A lone phenylalanine, the only aromatic residue among charged and aliphatic neighbours, marks a largely helical site on a MarR family transcriptional regulator from Hyphomicrobiales. The binder aimed at it is a nanobody. Every structure and binding effect described here is predicted, and nothing has been measured.

The target sequence: MQEATHESRPVTETAAGPDSHEEKWPLLERPGFLARRLHQIHVSLFSERCAEFRITPLQYSLLSALSELEEADQTRLARAVALDRTTTTGALKRLEIRGLLRRVTSDRDRRSQACRMTPEGEILLRAMEASVRAAHEATVESLSSTEQATLIALLKRAVAAHEDRLASGMPSA

The starting nanobody: QVQLVESGGGLVQPGRSLRLSCAASGYDLSNVYMAWYRQAPGKQRELVASITSDGSANYADSVKGRFTISRDNGKNTVYLQMNSLKPEDTAVYYCNVFAGEYWGQGTQVTVSS

Predicted starting complex, target first:
Amino acid sequence: MQEATHESRPVTETAAGPDSHEEKWPLLERPGFLARRLHQIHVSLFSERCAEFRITPLQYSLLSALSELEEADQTRLARAVALDRTTTTGALKRLEIRGLLRRVTSDRDRRSQACRMTPEGEILLRAMEASVRAAHEATVESLSSTEQATLIALLKRAVAAHEDRLASGMPSA
Amino acid sequence: QVQLVESGGGLVQPGRSLRLSCAASGYDLSNVYMAWYRQAPGKQRELVASITSDGSANYADSVKGRFTISRDNGKNTVYLQMNSLKPEDTAVYYCNVFAGEYWGQGTQVTVSS
Repeated sequence: MQEATHESRPVTETAAGPDSHEEKWPLLERPGFLARRLHQIHVSLFSERCAEFRITPLQYSLLSALSELEEADQTRLARAVALDRTTTTGALKRLEIRGLLRRVTSDRDRRSQACRMTPEGEILLRAMEASVRAAHEATVESLSSTEQATLIALLKRAVAAHEDRLASGMPSA
Repeated sequence: QVQLVESGGGLVQPGRSLRLSCAASGYDLSNVYMAWYRQAPGKQRELVASITSDGSANYADSVKGRFTISRDNGKNTVYLQMNSLKPEDTAVYYCNVFAGEYWGQGTQVTVSS
């Protein structure tokens, strides 16, 4: 931020002293905190429902993205699952060791190896489908069908407004 | 720690049947994703069949309609029923848990006239 001004905040924001008995913005009303909490709950439910497969939500997302893309390098996969390169690289390594994907190398560009899913990975993805669906359903089971649809639509809208930031400074698209 | 032991392999004529068993010791298989793989000489290991904890099965195209995977949780055992065997089914068959994490020793199946 390249602001050279001394007073950048609105005066009304700074004019009122703190109230000793007010909780003007508790954590439980902050969307960022609620989103993190919901994600933690989902990861826990995914772990329970998909325990037999020993696949994390990130690993499942990577296999799903690779199934759609058919062949993709690590940078494209990291973007597809909205995670940093380092986290993605580690997850891809573990999936490769398990025989669920393989690397395709080019003699001309050893820095940009692509990944492809193995037949074993494709079968595993199909085998997990019901358990993964159950984990997502359990995550929001306290909401009505209408409320679930509304939640999804609002989350999509909020995320879409910030897609450029999620690209980590790289050109969007 | 999971230890898996396959049994039931052997030499059979084409068109005959075999039933493979995979038993575990030291671990309860009732809530575990299980699979059978095979490896022919000079070839890569390939998945043959898998079964989820709730009994949903998946098969490689080359064995659909001929092979059936099943589980018996009372015996802590997973089975592969192999019918209408062909010479191309000749391989070492391995059972596997957790999608590639633990492997058995393998059992040889040879289909020859």

Residues are numbered sequentially along each chain, without an antibody numbering scheme. At the start, the binder's Y33 in CDR1 lies against the target's E52, F53, L124 and A127. In CDR2, S53 hydrogen-bonds to the target's E52, while in CDR3, F98 rests on the target's E52 and R54. Every change is made in the binder, on the best design so far, called the baseline.

What does N58->R do in CDR2? Predicted binding is weaker. The asparagine rests against the target's I123, but with arginine the model cannot place the binder reliably. The target's R126 is nearby, so repulsion between positive charges is one possible cause.

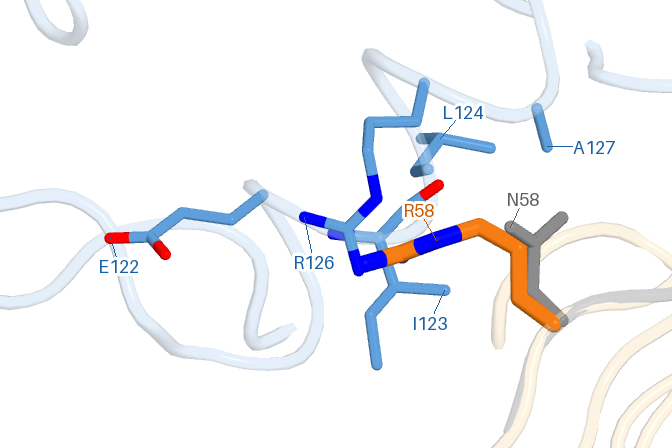
N58->R is overlaid on the earlier pose near the target's I123 and R126, with the old side chain gray, the new one orange and target residues blue. Only one of the repeated predictions is pictured each time, with dashes for its possible hydrogen bonds; some don't hold up in repeat predictions, and the text doesn't count them.

How does V32->L in CDR1 fare? By the model, this variant is less likely to bind. The valine only grazes the target's E52, and the leucine variant has no dependable docked structure. So faint a contact does not explain the loss.

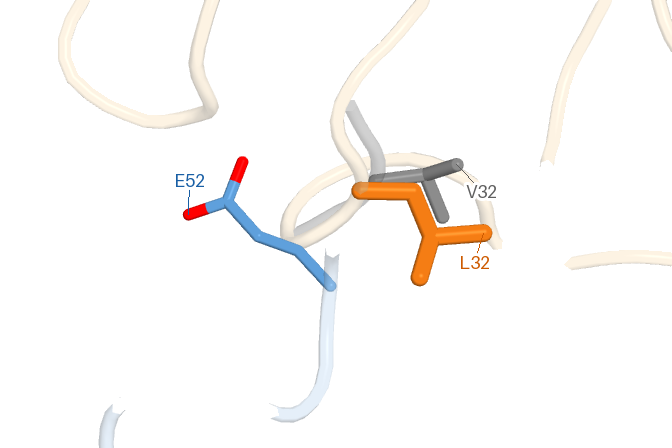
V32->L is overlaid on the earlier pose beside the target's E52.

What follows from G100->S in CDR3? Predicted binding is much stronger, and this variant becomes the baseline. The glycine brushes the target's R98, and the serine merely brushes R54, so the larger differences lie elsewhere. The binder's F98 stops packing on the target's R54 and picks up E120 and I123, while framework Y37 gains a hydrogen bond to the target's E120. Serine is less flexible than glycine and may favor a loop shape that seats the phenyl ring on nonpolar surface.

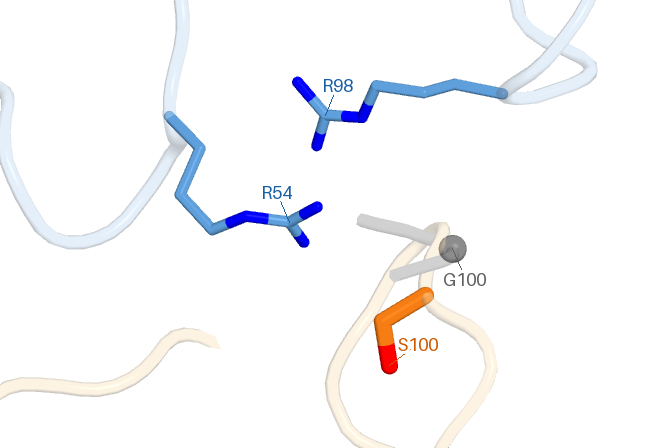
G100->S is shown with the target's R54 and R98.

Where does the pair S53->N/F98->D lead? It is expected to be a much weaker binder, and no trustworthy pose emerges. In the baseline, the serine bonds to the target's E52 and the phenylalanine covers E120, I123 and L124. Aspartate would put a negative charge beside that glutamate and two greasy side chains, though the two changes cannot be judged separately.

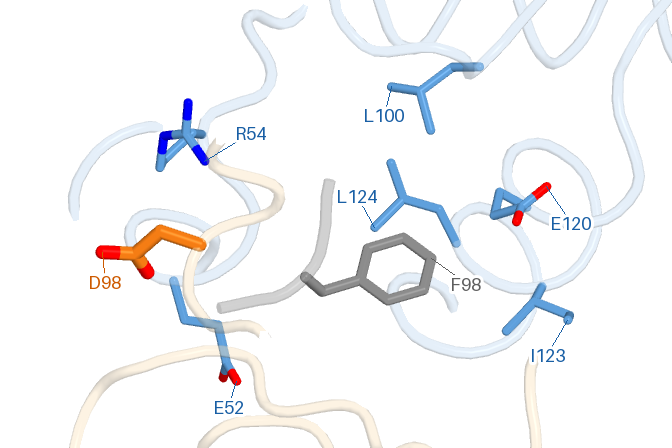
F98->D is overlaid on the earlier pose near the target's E120, I123 and L124.

What about two lysines, N58->K/S100->K? The model makes binding far less likely and finds no convincing arrangement. The binder's N58 lightly touches the target's I123 and R126, and its S100 lightly touches R54. Each lysine would therefore sit near an arginine, and either may be repelled.

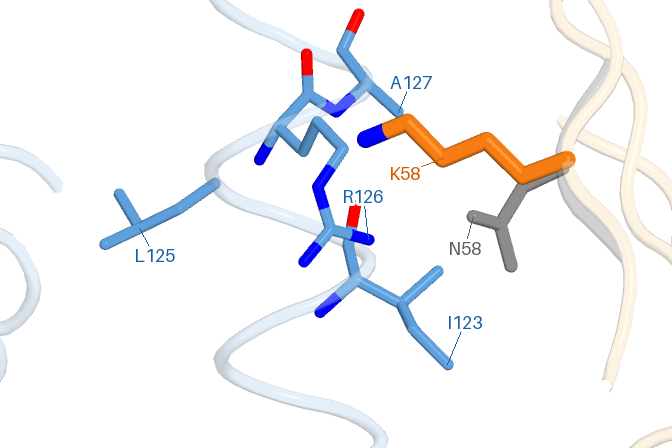
N58->K is overlaid on the earlier pose near the target's I123, R126 and A127.

How does Y33->M/F98->Y compare? Predicted binding is about the same, and the baseline stays. Methionine keeps the target's F53 and A127 but gives up E52 and L124. The new tyrosine preserves the packing on the target's E120, I123 and L124 and adds a hydrogen bond to the E120 backbone, while the binder's Y37 loses its bond to that residue. The gains and losses may cancel.

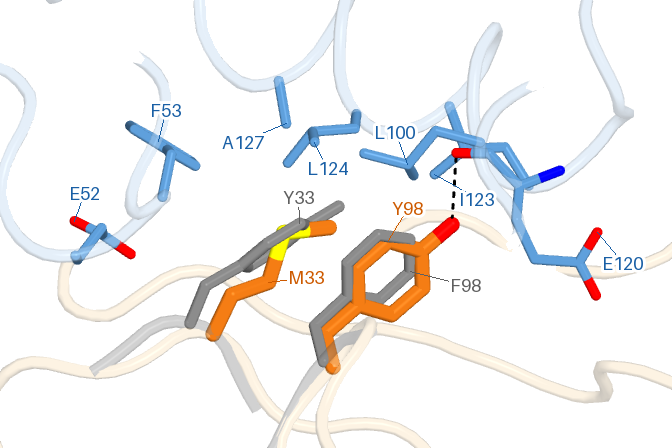
Y33->M/F98->Y is shown with the target's E52, F53, E120, I123 and L124.

What happens with F98->L? Predicted binding is much weaker. The ring's packing on the target's E120, I123 and L124 gives way to an unresolved pose. Leucine is also hydrophobic, which suggests that the size or flatness of the ring matters too.

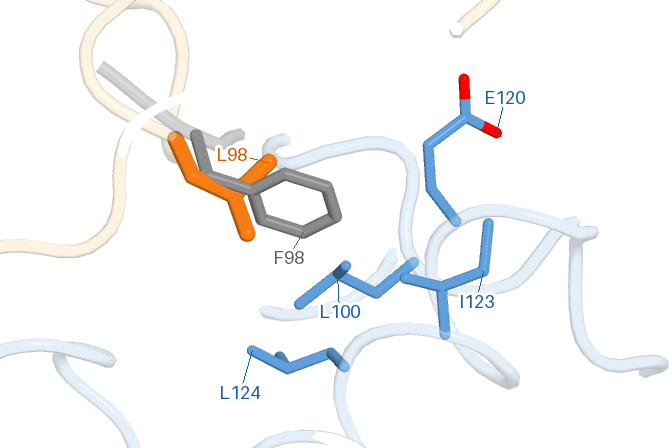
F98->L is overlaid on the earlier pose among the target's L100, E120, I123 and L124.

And F98->M? This variant is expected to be a weaker binder. It does dock, but methionine only skims the target's R54, R98 and E120, leaving I123 and L124 behind. The binder's A99 also loses its backbone hydrogen bond to the target's R98. A few contacts gained elsewhere apparently do not make up for the ring.

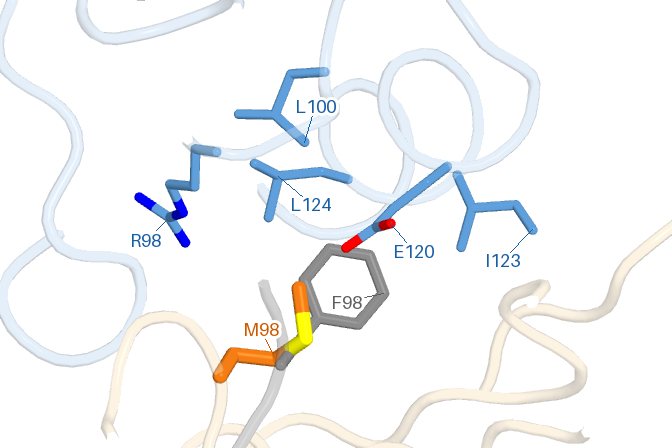
F98->M is shown with the target's R98, E120, I123 and L124.

What is the effect of S53->Y in CDR2? Binding becomes much less likely, by the model. The serine holds the target's E52 through both a side-chain and a backbone hydrogen bond, whereas the tyrosine variant has no reliable pose. A rigid ring may be unable to reproduce that geometry, even with a hydroxyl at its tip.

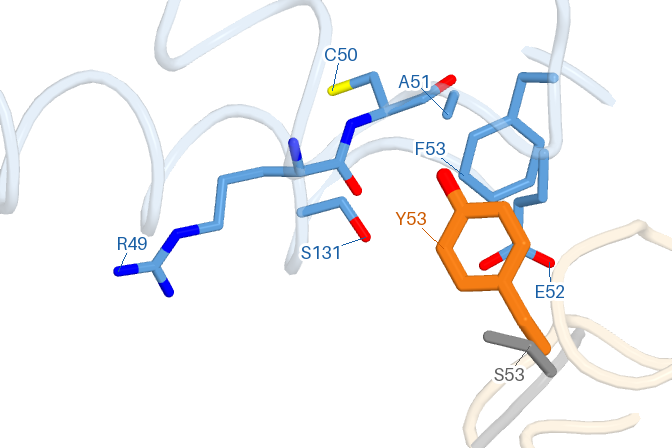
S53->Y is overlaid on the earlier pose near the target's R49, E52 and F53.

How does F98->V turn out? Predicted binding is far weaker, with no clear placement of the binder. Valine is short and branched, and probably cannot span the target's E120, I123 and L124 as phenylalanine does.

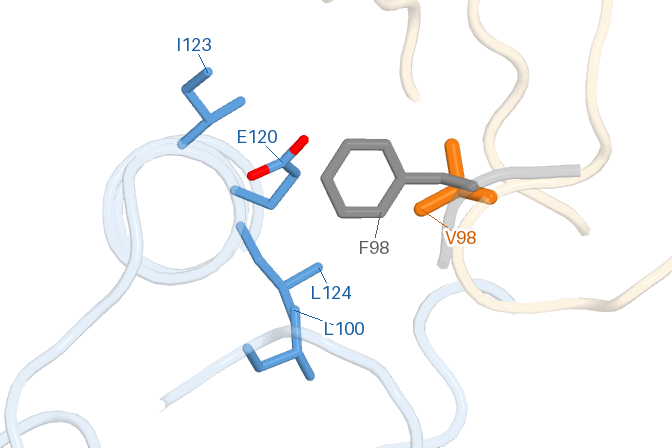
F98->V is overlaid on the earlier pose near the target's E120, I123 and L124.

What comes of two phenylalanines, Y33->F/N58->F? The variant is expected to be a stronger binder and becomes the baseline. The binder's F33 keeps the target's F53, L124 and A127 but lets go of E52. Where asparagine barely reached the target's I123 and R126, F58 packs against both and against A127. An uncharged ring can lie along an arginine without repelling it, which makes this a plausible source of the gain, although neither change is tested alone.

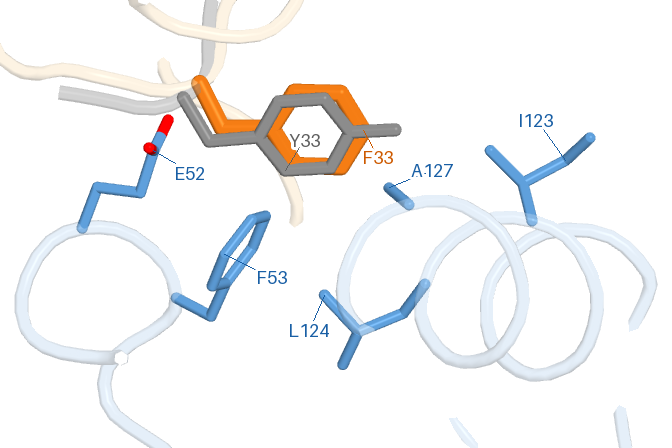
Y33->F is shown with the target's E52, F53, L124 and A127.

What does Y59->F in CDR2 do? Predicted binding is essentially unchanged, so the baseline stands. Neither ring makes a lasting contact with the target, and the hydroxyl seems to matter little.

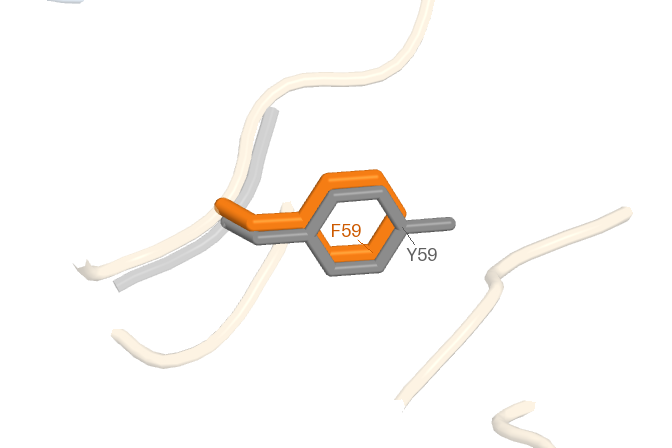
Y59->F is shown with no target residue close enough to draw.

How does the triple change S53->A/F98->L/A99->L fare? It is much less likely to bind, by the model, which settles on no firm pose. Alanine lacks the hydroxyl that bonds to the target's E52, leucine replaces the ring on I123 and L124, and a larger side chain enters where the binder's A99 meets the target's R98 and L100. Since F98->L is damaging by itself, little can be concluded about the other two.

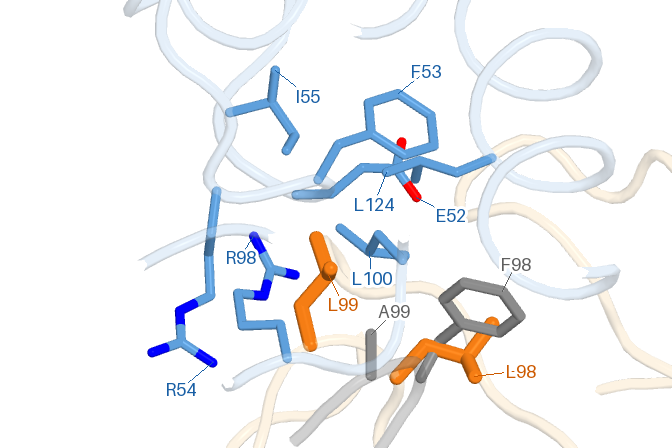
F98->L/A99->L is overlaid on the earlier pose near the target's R54, R98, L100 and L124.

What about A99->G in CDR3? Predicted binding stays about level, and the baseline is kept. Alanine packs on the target's R98 and L100 and makes a backbone hydrogen bond to R98, whereas glycine only brushes R54 and R98. The binder's F58 and F98 both lose the target's I123, but its Y27 gains a hydrogen bond to R54 and its F33 gains contacts with E52. The interface appears to trade one set of contacts for another.

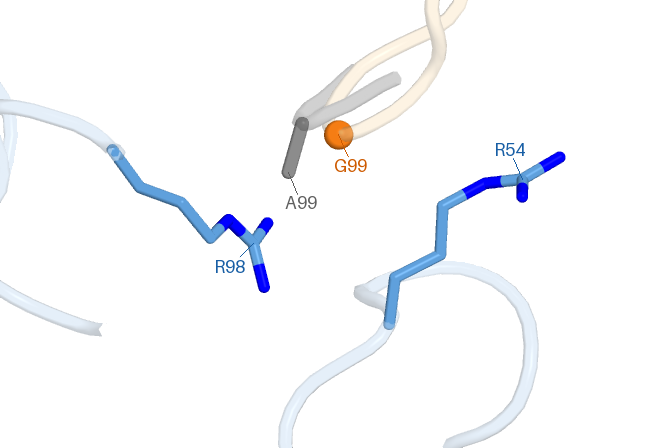
A99->G is shown by the target's R54 and R98, with the old binder overlaid on the new pose.

Where does N31->Y/S53->H leave the design? Predicted binding is much weaker, and the docking is uncertain. In the baseline, N31 in CDR1 grazes the target's E52 and the binder's S53 bonds to it. Two rings may crowd that glutamate, but either change could be responsible.

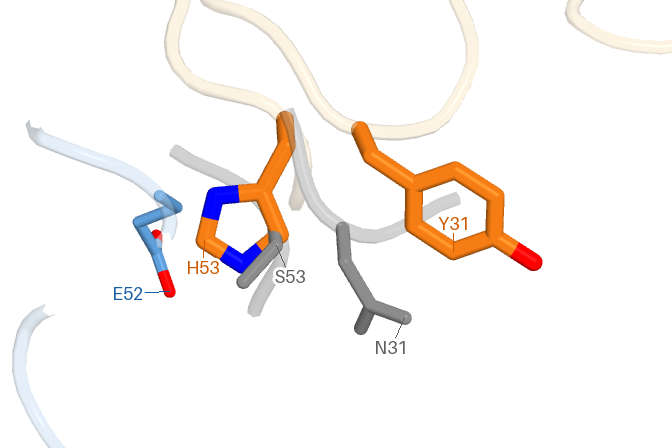
N31->Y/S53->H is shown with the target's E52.

What does F98->L do on the present baseline, with F33 and F58 in place? It is again expected to be a far weaker binder, without a credible pose. Those two rings evidently cannot stand in for the one covering the target's E120, I123 and L124.

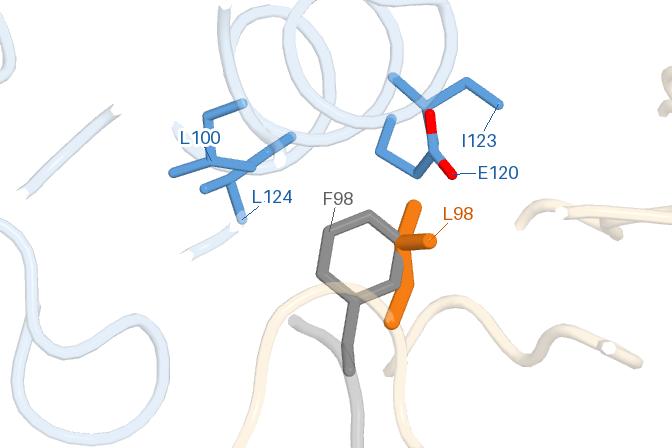
F98->L is shown with the target's L100, E120, I123 and L124.

What results from F33->Y/S53->R/A99->G? Predicted binding is stronger, and all three changes are carried forward. The binder's R53 keeps the backbone hydrogen bond to the target's E52, packs against it, forms a salt bridge with it and reaches the backbone of R49. Tyrosine regains packing on E52. Glycine brings much the same trade as before, with the binder's Y27 bonding to the target's R54 and two rings leaving I123. The binder's K64 also comes close to the target's R126, a pairing of like charges. Because A99->G alone is neutral, the long, flexible arginine is an appealing explanation, but its share is not isolated.

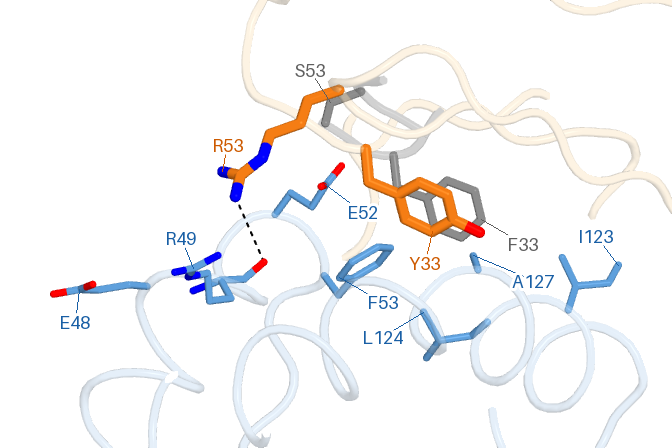
F33->Y/S53->R is shown with the target's R49, E52, F53, L124 and A127.

This last variant is the best overall. It carries S53->R/N58->F/A99->G/G100->S, has a confidently modelled interface, and is predicted to bind much more strongly than the starting nanobody.

Its sequence: QVQLVESGGGLVQPGRSLRLSCAASGYDLSNVYMAWYRQAPGKQRELVASITRDGSAFYADSVKGRFTISRDNGKNTVYLQMNSLKPEDTAVYYCNVFGSEYWGQGTQVTVSS

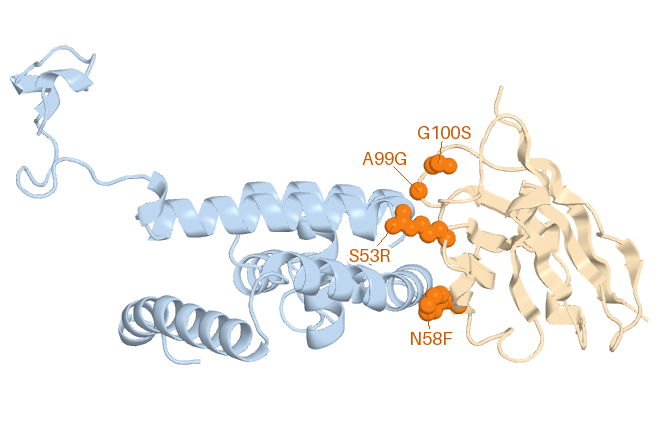
The final complex is shown with the target pale blue, the binder pale orange and the side chains that differ from the start as orange spheres.

For this target, the predictions favor aromatic rings over the nonpolar patch of F53, I123, L124 and A127, with polar partners around it. Binder position 98 is the clearest case, where phenylalanine serves and tyrosine appears tolerated. Tyrosine or phenylalanine suits binder position 33, and the best designs have phenylalanine at 58, against the target's R126 and A127. Binder position 53 should engage the target's E52, through serine's hydrogen bond or, in the best design, arginine's salt bridge. In CDR3, serine is strongly preferred to glycine at 100, and 99 accepts alanine or glycine. The binder's Y37 and Y27 add hydrogen bonds to the target's E120 and R54.

The predictions disfavor non-aromatic residues at binder position 98, tyrosine at 53, leucine at 32 and arginine at 58. Lysine at 58 or 100 and asparagine, alanine or histidine at 53 also call for caution, although they appear only alongside other changes.